# Editing a nanobody against a DUF5678 domain protein

The binder covers a largely hydrophobic surface on a DUF5678 domain-containing protein from the TACK group, formed by the N-terminal helix, a second helical region and a neighbouring strand.

Target: MSEILVLFDEYDKNWSWFMEHYEELAERFDGEFVAIYQQRVVDHEKDIGSLMKRIRKKYPLGQVLVEFVSKEKLAFII

Starting nanobody: EVQLVESGGGLVQPGGSLRLSCAASGRSFSILLGGWYRQAPGKGRELVAGIDWSDGTTGYADSVKGRFTISRDNAKNTLYLQMNSLRPEDTAVYYCAFIVFRGDDGGGRIPLYWGQGTLVTVSS

The predicted pose of the binder on its target:
């Protein structure tokens, strides 16, 4: 599998992991953005600017999923 | 948000060719990676081609290597898939996908967007 397909595949796994664990993430990090890398939360923050400054330093952006989580949005995920 | 519009699907005979297009539009985004997935009836979704938007580096699944060519037009935010030497087993709904950076108001998310799909049928 070529390097670029591996990156796409890994991001898709991050998305699937995020969706499967959304309820837990929303409970733990309500009102925050979470950064997912290799199917793990590697960082989280209420202020997206601060989060992205840290993420840019450590990870290629194409390999990190960054999304907002909220208890109020649980019904929209299902 | 970002909207994706796919086109170019249709009915074609084995050995034929089709070119798929996928245009992204919206505000405050830049594409990091582009890709094409396909899903045949009763099967899981398969990534068949990908491209790094910045340097144009491409990758292909073994099942399509040598027959399919992914490309992009940076100015139009458009992704292409040239499909040659088509076989009946290439019959599927083809989805474009983009991993994008949303640089809106002090930084942004890195979401994945999907098109609604375009049907390719390869039949004699």
């Amino acid at each position: 599998m070529s390097e670029i397909l591996v990156l796409f595949d890994e991001y898709d796994k991050n998305w699937s992991w995020f969706m499967e664990h959304y309820e837990e993430l929303a409970e733990r990090f309500d009102g925050e953005f979470v950064a997912i890398y290799q199917q793990r939360v590697v960082d989280h923050e209420k202020d997206i600017g601060s989060l992205m400054k840290r993420i840019r330093k450590k990870y290629p952006l194409g390999q990190v999923l960054v999304e907002f989580v909220s208890k109020e949005k649980l019904a929209f995920i299902i | 948000e970002v909207q994706l519009v796919e086109s170019g699907g249709g009915l074609v005979q084995p050995g034929g060719s089709l070119r798929l297009s996928c245009a992204a539009s919206g505000r405050s985004f830049s594409i990091l990676l582009g890709g094409w997935y396909r899903q045949a009836p009763g099967k899981g979704r398969e990534l068949v081609a990908g491209i790094d938007w910045s340097d144009g580096t491409t990758g292909y699944a073994d099942s399509v290597k040598g027959r399919f060519t992914i490309s992009r037009d940076n100015a139009k935010n458009t992704l292409y898939l040239q499909m040659n030497s088509l076989r009946p087993e290439d019959t599927a709904v083809y989805y474009c996908a983009f991993i994008v950076f949303r640089g809106d108001d002090g930084g942004g998310r890195i979401p994945l967007y999907w098109g609604q799909g375009t049907l390719v049928t390869v039949s004699s």

Numbering is sequential along each chain, not by an antibody scheme. Initially, binder Leu33, Tyr37, Leu47 and Ile99 gather around target Phe8, while CDR3 reaches target Tyr11, Val66 and Glu67. All structures and binding effects here come from computation, not from measurement.

## L33N + I99T

Per the modelling, L33N + I99T appears to compromise binding. Binder Leu33 and Ile99 both rest against target Phe8, and Ile99 also meets Tyr11. The variant has no reliable placement, plausibly because smaller, polar side chains cover these rings poorly. The starting design remains the running best.

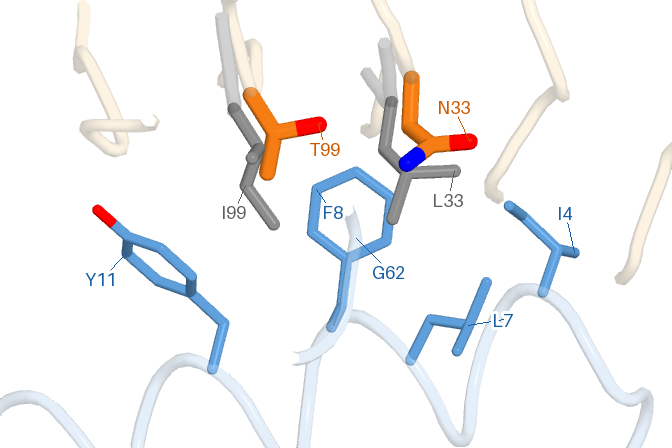
L33N + I99T near target Phe8 and Tyr11, with old side chains gray, new ones orange and target residues blue. Dashes in these pictures mark polar contacts in a single prediction; the text follows the consensus of the predictions, so the two can differ.

## L33I + G35L + T58S + I99L

The binder with L33I + G35L + T58S + I99L is a far weaker predicted hit than the running best. Three edited positions border target Phe8, and binder Thr58 grazes target Ile4. No dependable pose emerges. Leucine replacing Gly35 may crowd the ring, though no edit is isolated.

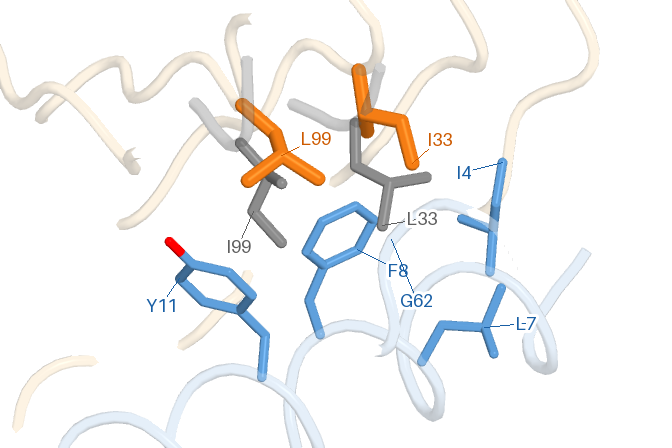
I99L and L33I near target Leu7, Phe8 and Tyr11.

## I51V

The I51V variant's computed affinity seems about the same as the running best's. Either side chain in this CDR2 position only brushes target Ile4, so the lost methyl group probably matters little. The edit is not kept.

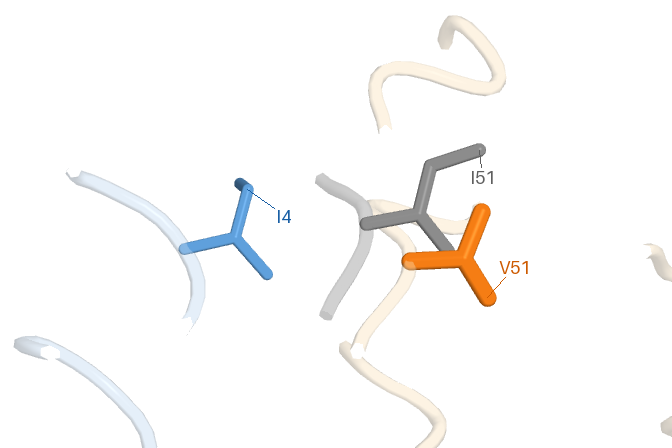
I51V beside target Ile4.

## D52R + R109K + P111T + L112G

D52R + R109K + P111T + L112G appears neutral in the calculations and is not kept. Binder Arg52 gains a salt bridge to target Glu3 and packing on Ile4. Binder Lys109 preserves the bridge to target Glu67, which Thr111 also hydrogen-bonds. Binder Gly112 trades leucine's packing on target Tyr11 for a backbone hydrogen bond. Gains and losses may cancel.

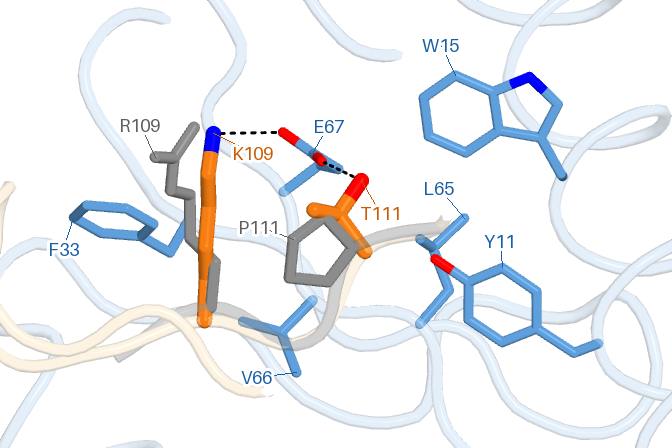
R109K and P111T near target Tyr11, Val66 and Glu67.

## L32G + P111M

With L32G + P111M, the binder is a weaker modelled hit than the running best. Glycine removes the side chain that lies against target Leu61, and methionine replaces a rigid proline near target Tyr11 and Glu67. The pose becomes uncertain, and either change could be responsible.

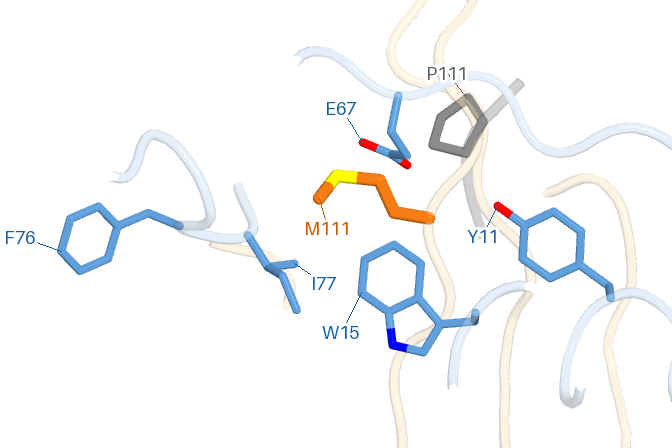
P111M near target Tyr11, Trp15 and Glu67.

## G59K + L112I

Predicted affinity for G59K + L112I is seemingly below the running best's. Binder Gly59 skims target Ser2, Ile4 and Leu5, while binder Leu112 leans on target Tyr11. Without a trustworthy pose, crowding by lysine and a poorer fit by isoleucine are only possibilities.

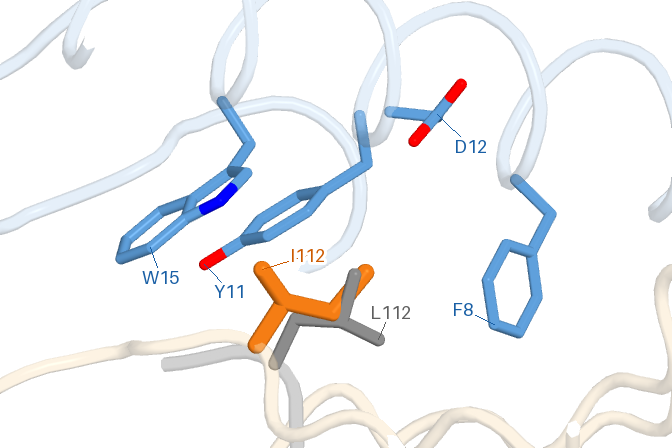
L112I near target Phe8, Tyr11 and Asp12.

## P111Y

Per the modelling, P111Y appears to weaken binding. Binder Pro111 makes only glancing contact with target Tyr11 and Glu67, yet the variant cannot be placed reliably. A large aromatic ring may be hard to accommodate in this part of CDR3.

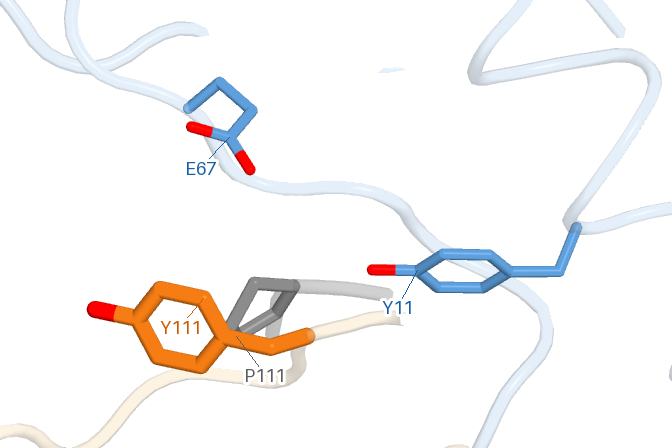
P111Y beside target Tyr11 and Glu67.

## G34V + G35M + D52F + T57E

The binder carrying G34V + G35M + D52F + T57E is predicted to be a much weaker hit. Its two original glycines lie close to target Phe8, and Asp52 and Thr57 graze target Ile4. No convincing pose results. Filling the glycine positions could take space the ring needs, but the causes cannot be separated.

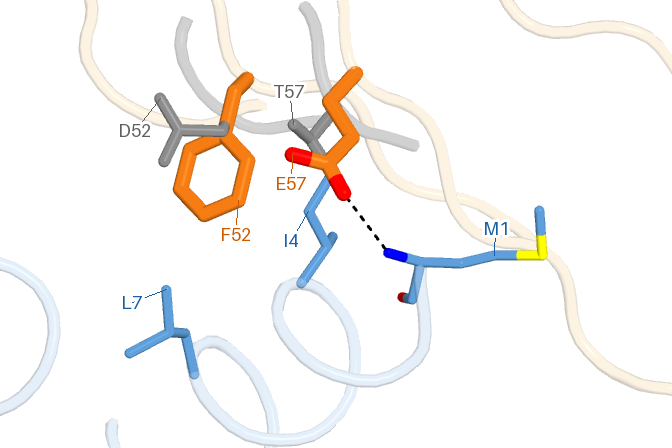
T57E and D52F near target Met1, Ile4 and Leu7.

## L33W

The L33W variant's computed affinity seems lower than the running best's. Binder Leu33 sits against target Phe8, and tryptophan leaves the placement unresolved. This single edit suggests that a bulky indole fits less well than leucine.

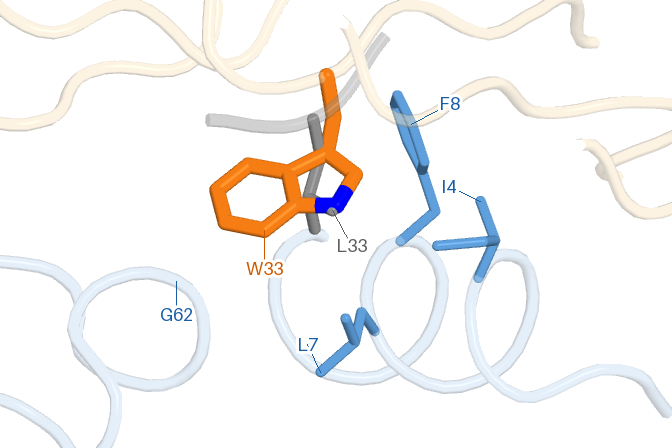
L33W near target Ile4, Leu7 and Phe8.

## L33Y + P111W

In the calculations, L33Y + P111W appears to impair binding. Aromatics replace the binder's leucine on target Phe8 and its proline near target Tyr11, and the pose is unreliable. This agrees with the earlier single aromatic edits at both positions.

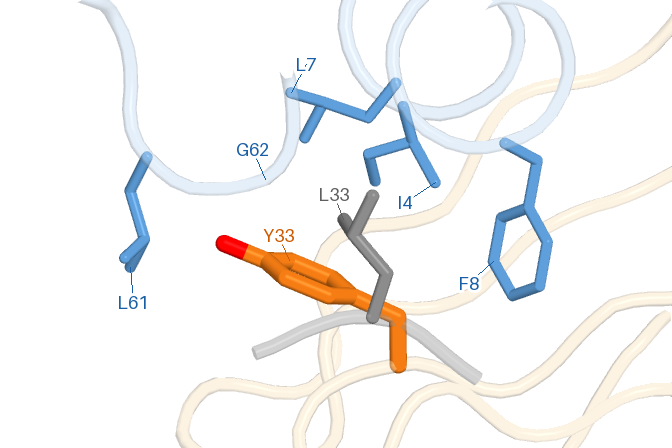
L33Y near target Leu7, Phe8 and Leu61.

## L112K

The binder with L112K is a stronger predicted hit and becomes the running best. Like leucine, binder Lys112 packs against target Tyr11, but it adds a backbone hydrogen bond to that residue and a salt bridge to target Asp12. Lysine probably suits this spot because its carbon chain covers the ring while its charged tip reaches the acid.

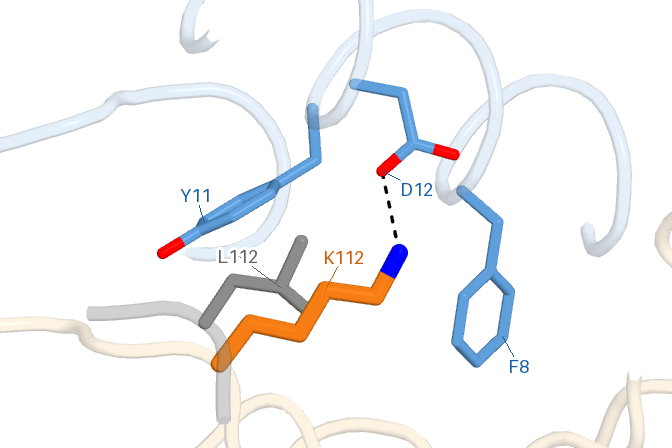
L112K near target Phe8, Tyr11 and Asp12.

## G59T + A97L + F101L + G107S

Modelled affinity for G59T + A97L + F101L + G107S is far below the running best's. Three small binder residues grow: Gly59 near the target's N-terminus, Ala97 near target Phe8 and Gly107 near target Ile48. Binder Phe101, now on target Met52, shrinks. With no secure pose, both crowding and lost packing are plausible.

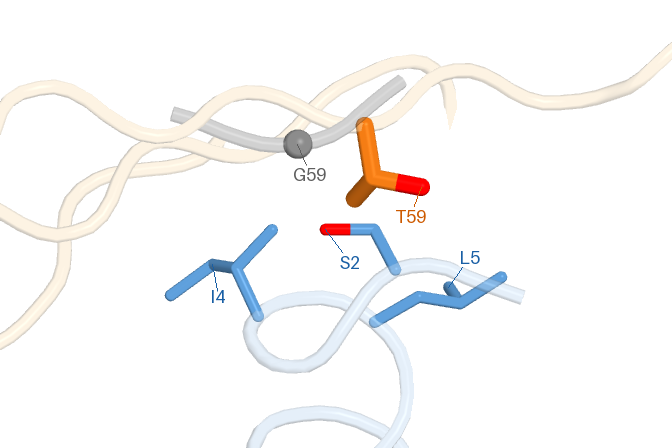
G59T near target Ser2, Ile4 and Leu5.

## I99L

Per the modelling, I99L appears to boost binding, and it is carried forward. Binder Leu99 keeps target Tyr11 but gives up packing on Phe8. Elsewhere, binder Tyr37 gains contact with target Asp12, and binder Arg109 with target Ile48 and Val66. The benefit may come from the interface resettling.

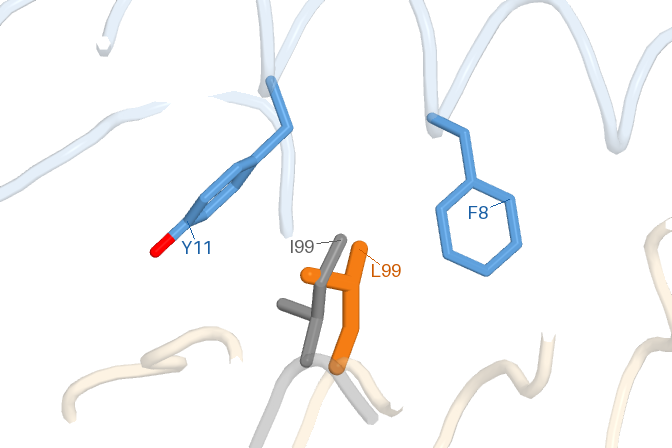
I99L beside target Phe8 and Tyr11.

## G59Y + I110Y

With G59Y + I110Y, the binder is a weaker computed hit than the running best. Binder Tyr59 covers target Ser2, Ile4 and Leu5, and binder Tyr110 meets target Leu61 and Gly62. Binder Gly106 also gains a backbone hydrogen bond to target Gly49. However, position 110 loses its hydrogen bond to target Tyr11, and binder Tyr37 leaves target Phe8. Those losses may outweigh the additions.

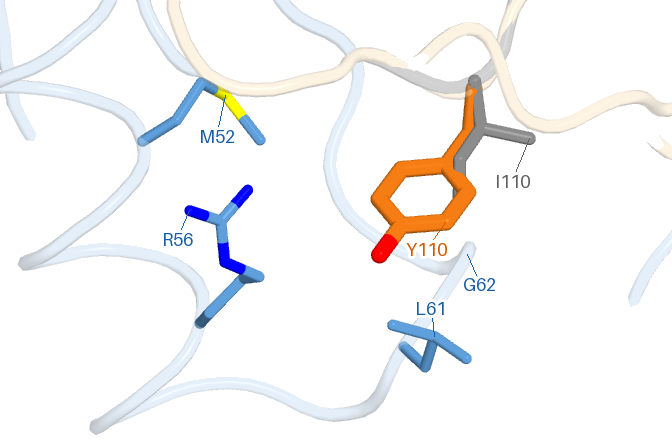
I110Y near target Met52, Leu61 and Gly62.

## L32Y + D52R + T57S + P111I

Predicted affinity for L32Y + D52R + T57S + P111I is seemingly higher, making this candidate the running best. Binder Arg52 bridges to target Glu3, replacing a like charge, and joins Ser57 in packing on target Ile4. Binder position 32 shifts from target Leu61 to Gly62, while Ile111 remains peripheral.

Binder Leu99 regains target Phe8, and Arg109 hydrogen-bonds the backbone of target Val66. Binder Ile110 now packs on target Tyr11, losing its hydrogen bond there and its Leu61 contact. The new charge pair is an appealing explanation, but D52R also appeared in a neutral candidate, so credit stays with the group.

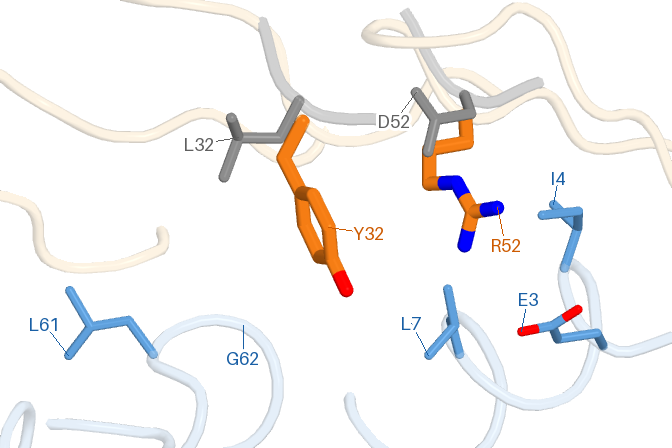
D52R and L32Y near target Glu3, Ile4, Leu61 and Gly62.

## Y32F + G50Q + S57H + G106D

Y32F + G50Q + S57H + G106D appears to compromise modelled binding severely. Binder Phe32 moves to target Leu61, Gln50 packs on target Phe8 and bonds to its backbone, and Asp106 only skims target Ile48. Binder His57 loses target Ile4, while the Arg52 salt bridge and Ile110's packing on target Tyr11 disappear. Glutamine may wedge the partners out of alignment, though it is not tested alone.

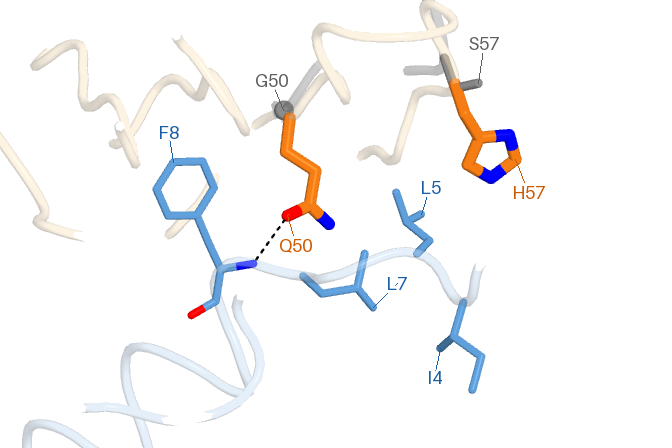
G50Q and S57H near target Ile4, Leu5 and Phe8.

## S28G

The binder with S28G is a comparable predicted hit to the running best. Neither serine nor glycine at this CDR1 position holds a lasting target contact, consistent with the flat result. Ser28 stays.

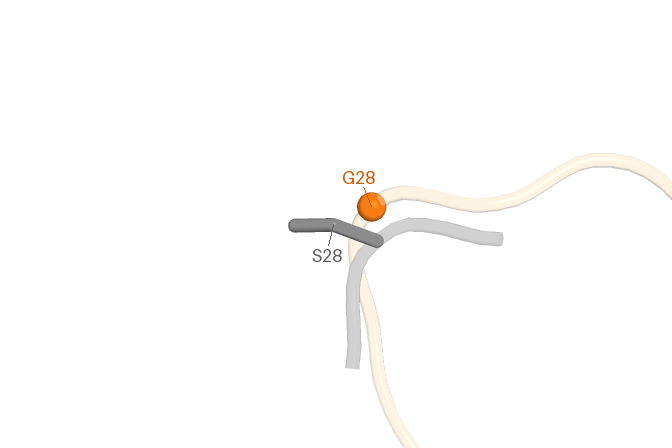
S28G, with no target residue close enough to draw.

## Y32S + G59E + G107D + R109D

Computed affinity for Y32S + G59E + G107D + R109D is much lower than the running best's. Binder Glu59 makes extensive packing and hydrogen bonds along target Ser2 through Leu5, but Ser32 and Ser57 lose their contacts, and Asp107 merely grazes target Arg56. Binder Asp109 forfeits arginine's salt bridge to target Glu67 and hydrogen bond to Val66. Reversing charge near an acid is a likely contributor.

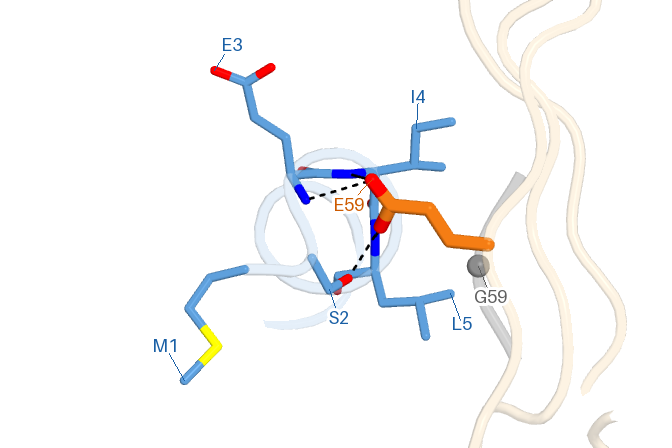
G59E along target Met1 through Leu5.

## L99I + G103Y

Per the modelling, L99I + G103Y appears to strengthen binding, and both edits are kept. Binder Ile99 contacts target Phe8 and Tyr11 just as leucine does, and Tyr103 has no persistent target contact. Binder Ile110 gains target Val64. These contacts do not clearly explain the gain, and the return to isoleucine cannot be judged apart from G103Y.

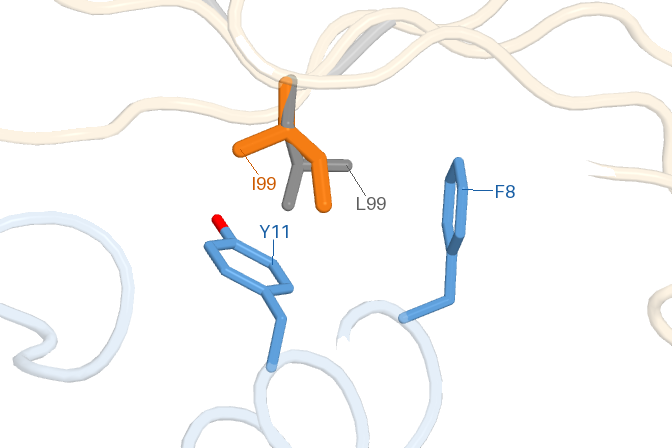
L99I beside target Phe8 and Tyr11.

## The overall best design

The best design carries L32Y + D52R + T57S + G103Y + P111I + L112K, with position 99 back at isoleucine. It is predicted to bind far better than the start, with a confidently modelled interface.

Final nanobody: EVQLVESGGGLVQPGGSLRLSCAASGRSFSIYLGGWYRQAPGKGRELVAGIRWSDGSTGYADSVKGRFTISRDNAKNTLYLQMNSLRPEDTAVYYCAFIVFRYDDGGGRIIKYWGQGTLVTVSS

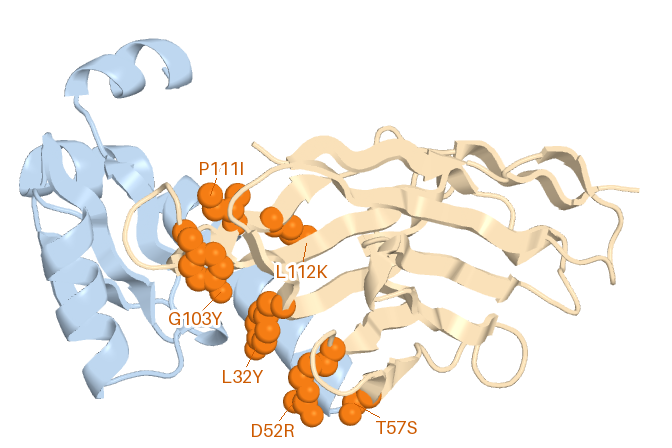
The final complex, with the target pale blue, the binder pale orange and side chains that differ from the start as orange spheres.

## What this target wants

The predictions favor a hydrophobic core around target Phe8 and Tyr11, built from binder Leu33, Tyr37, Leu47, Ile110 and either isoleucine or leucine at 99. Binder Tyr32 and Phe101 cover the patch around target Gly62, and Ser57 rests on target Ile4.

Around that core, they favor long, positively charged side chains facing the target's acids: binder Lys112 with Asp12, Arg109 with Glu67 and Arg52 with Glu3. Lys112 has the clearest support because its gain comes from a single edit.

The predictions argue against aromatics at binder positions 33 and 111. With less certainty, since these edits come in groups, they also disfavor polar replacements at 33 and 99, an acid at 109, and side chains in place of Gly34, Gly35, Gly50 or Gly59. Extra contacts appear to be of little help when they come at the cost of existing core packing or salt bridges.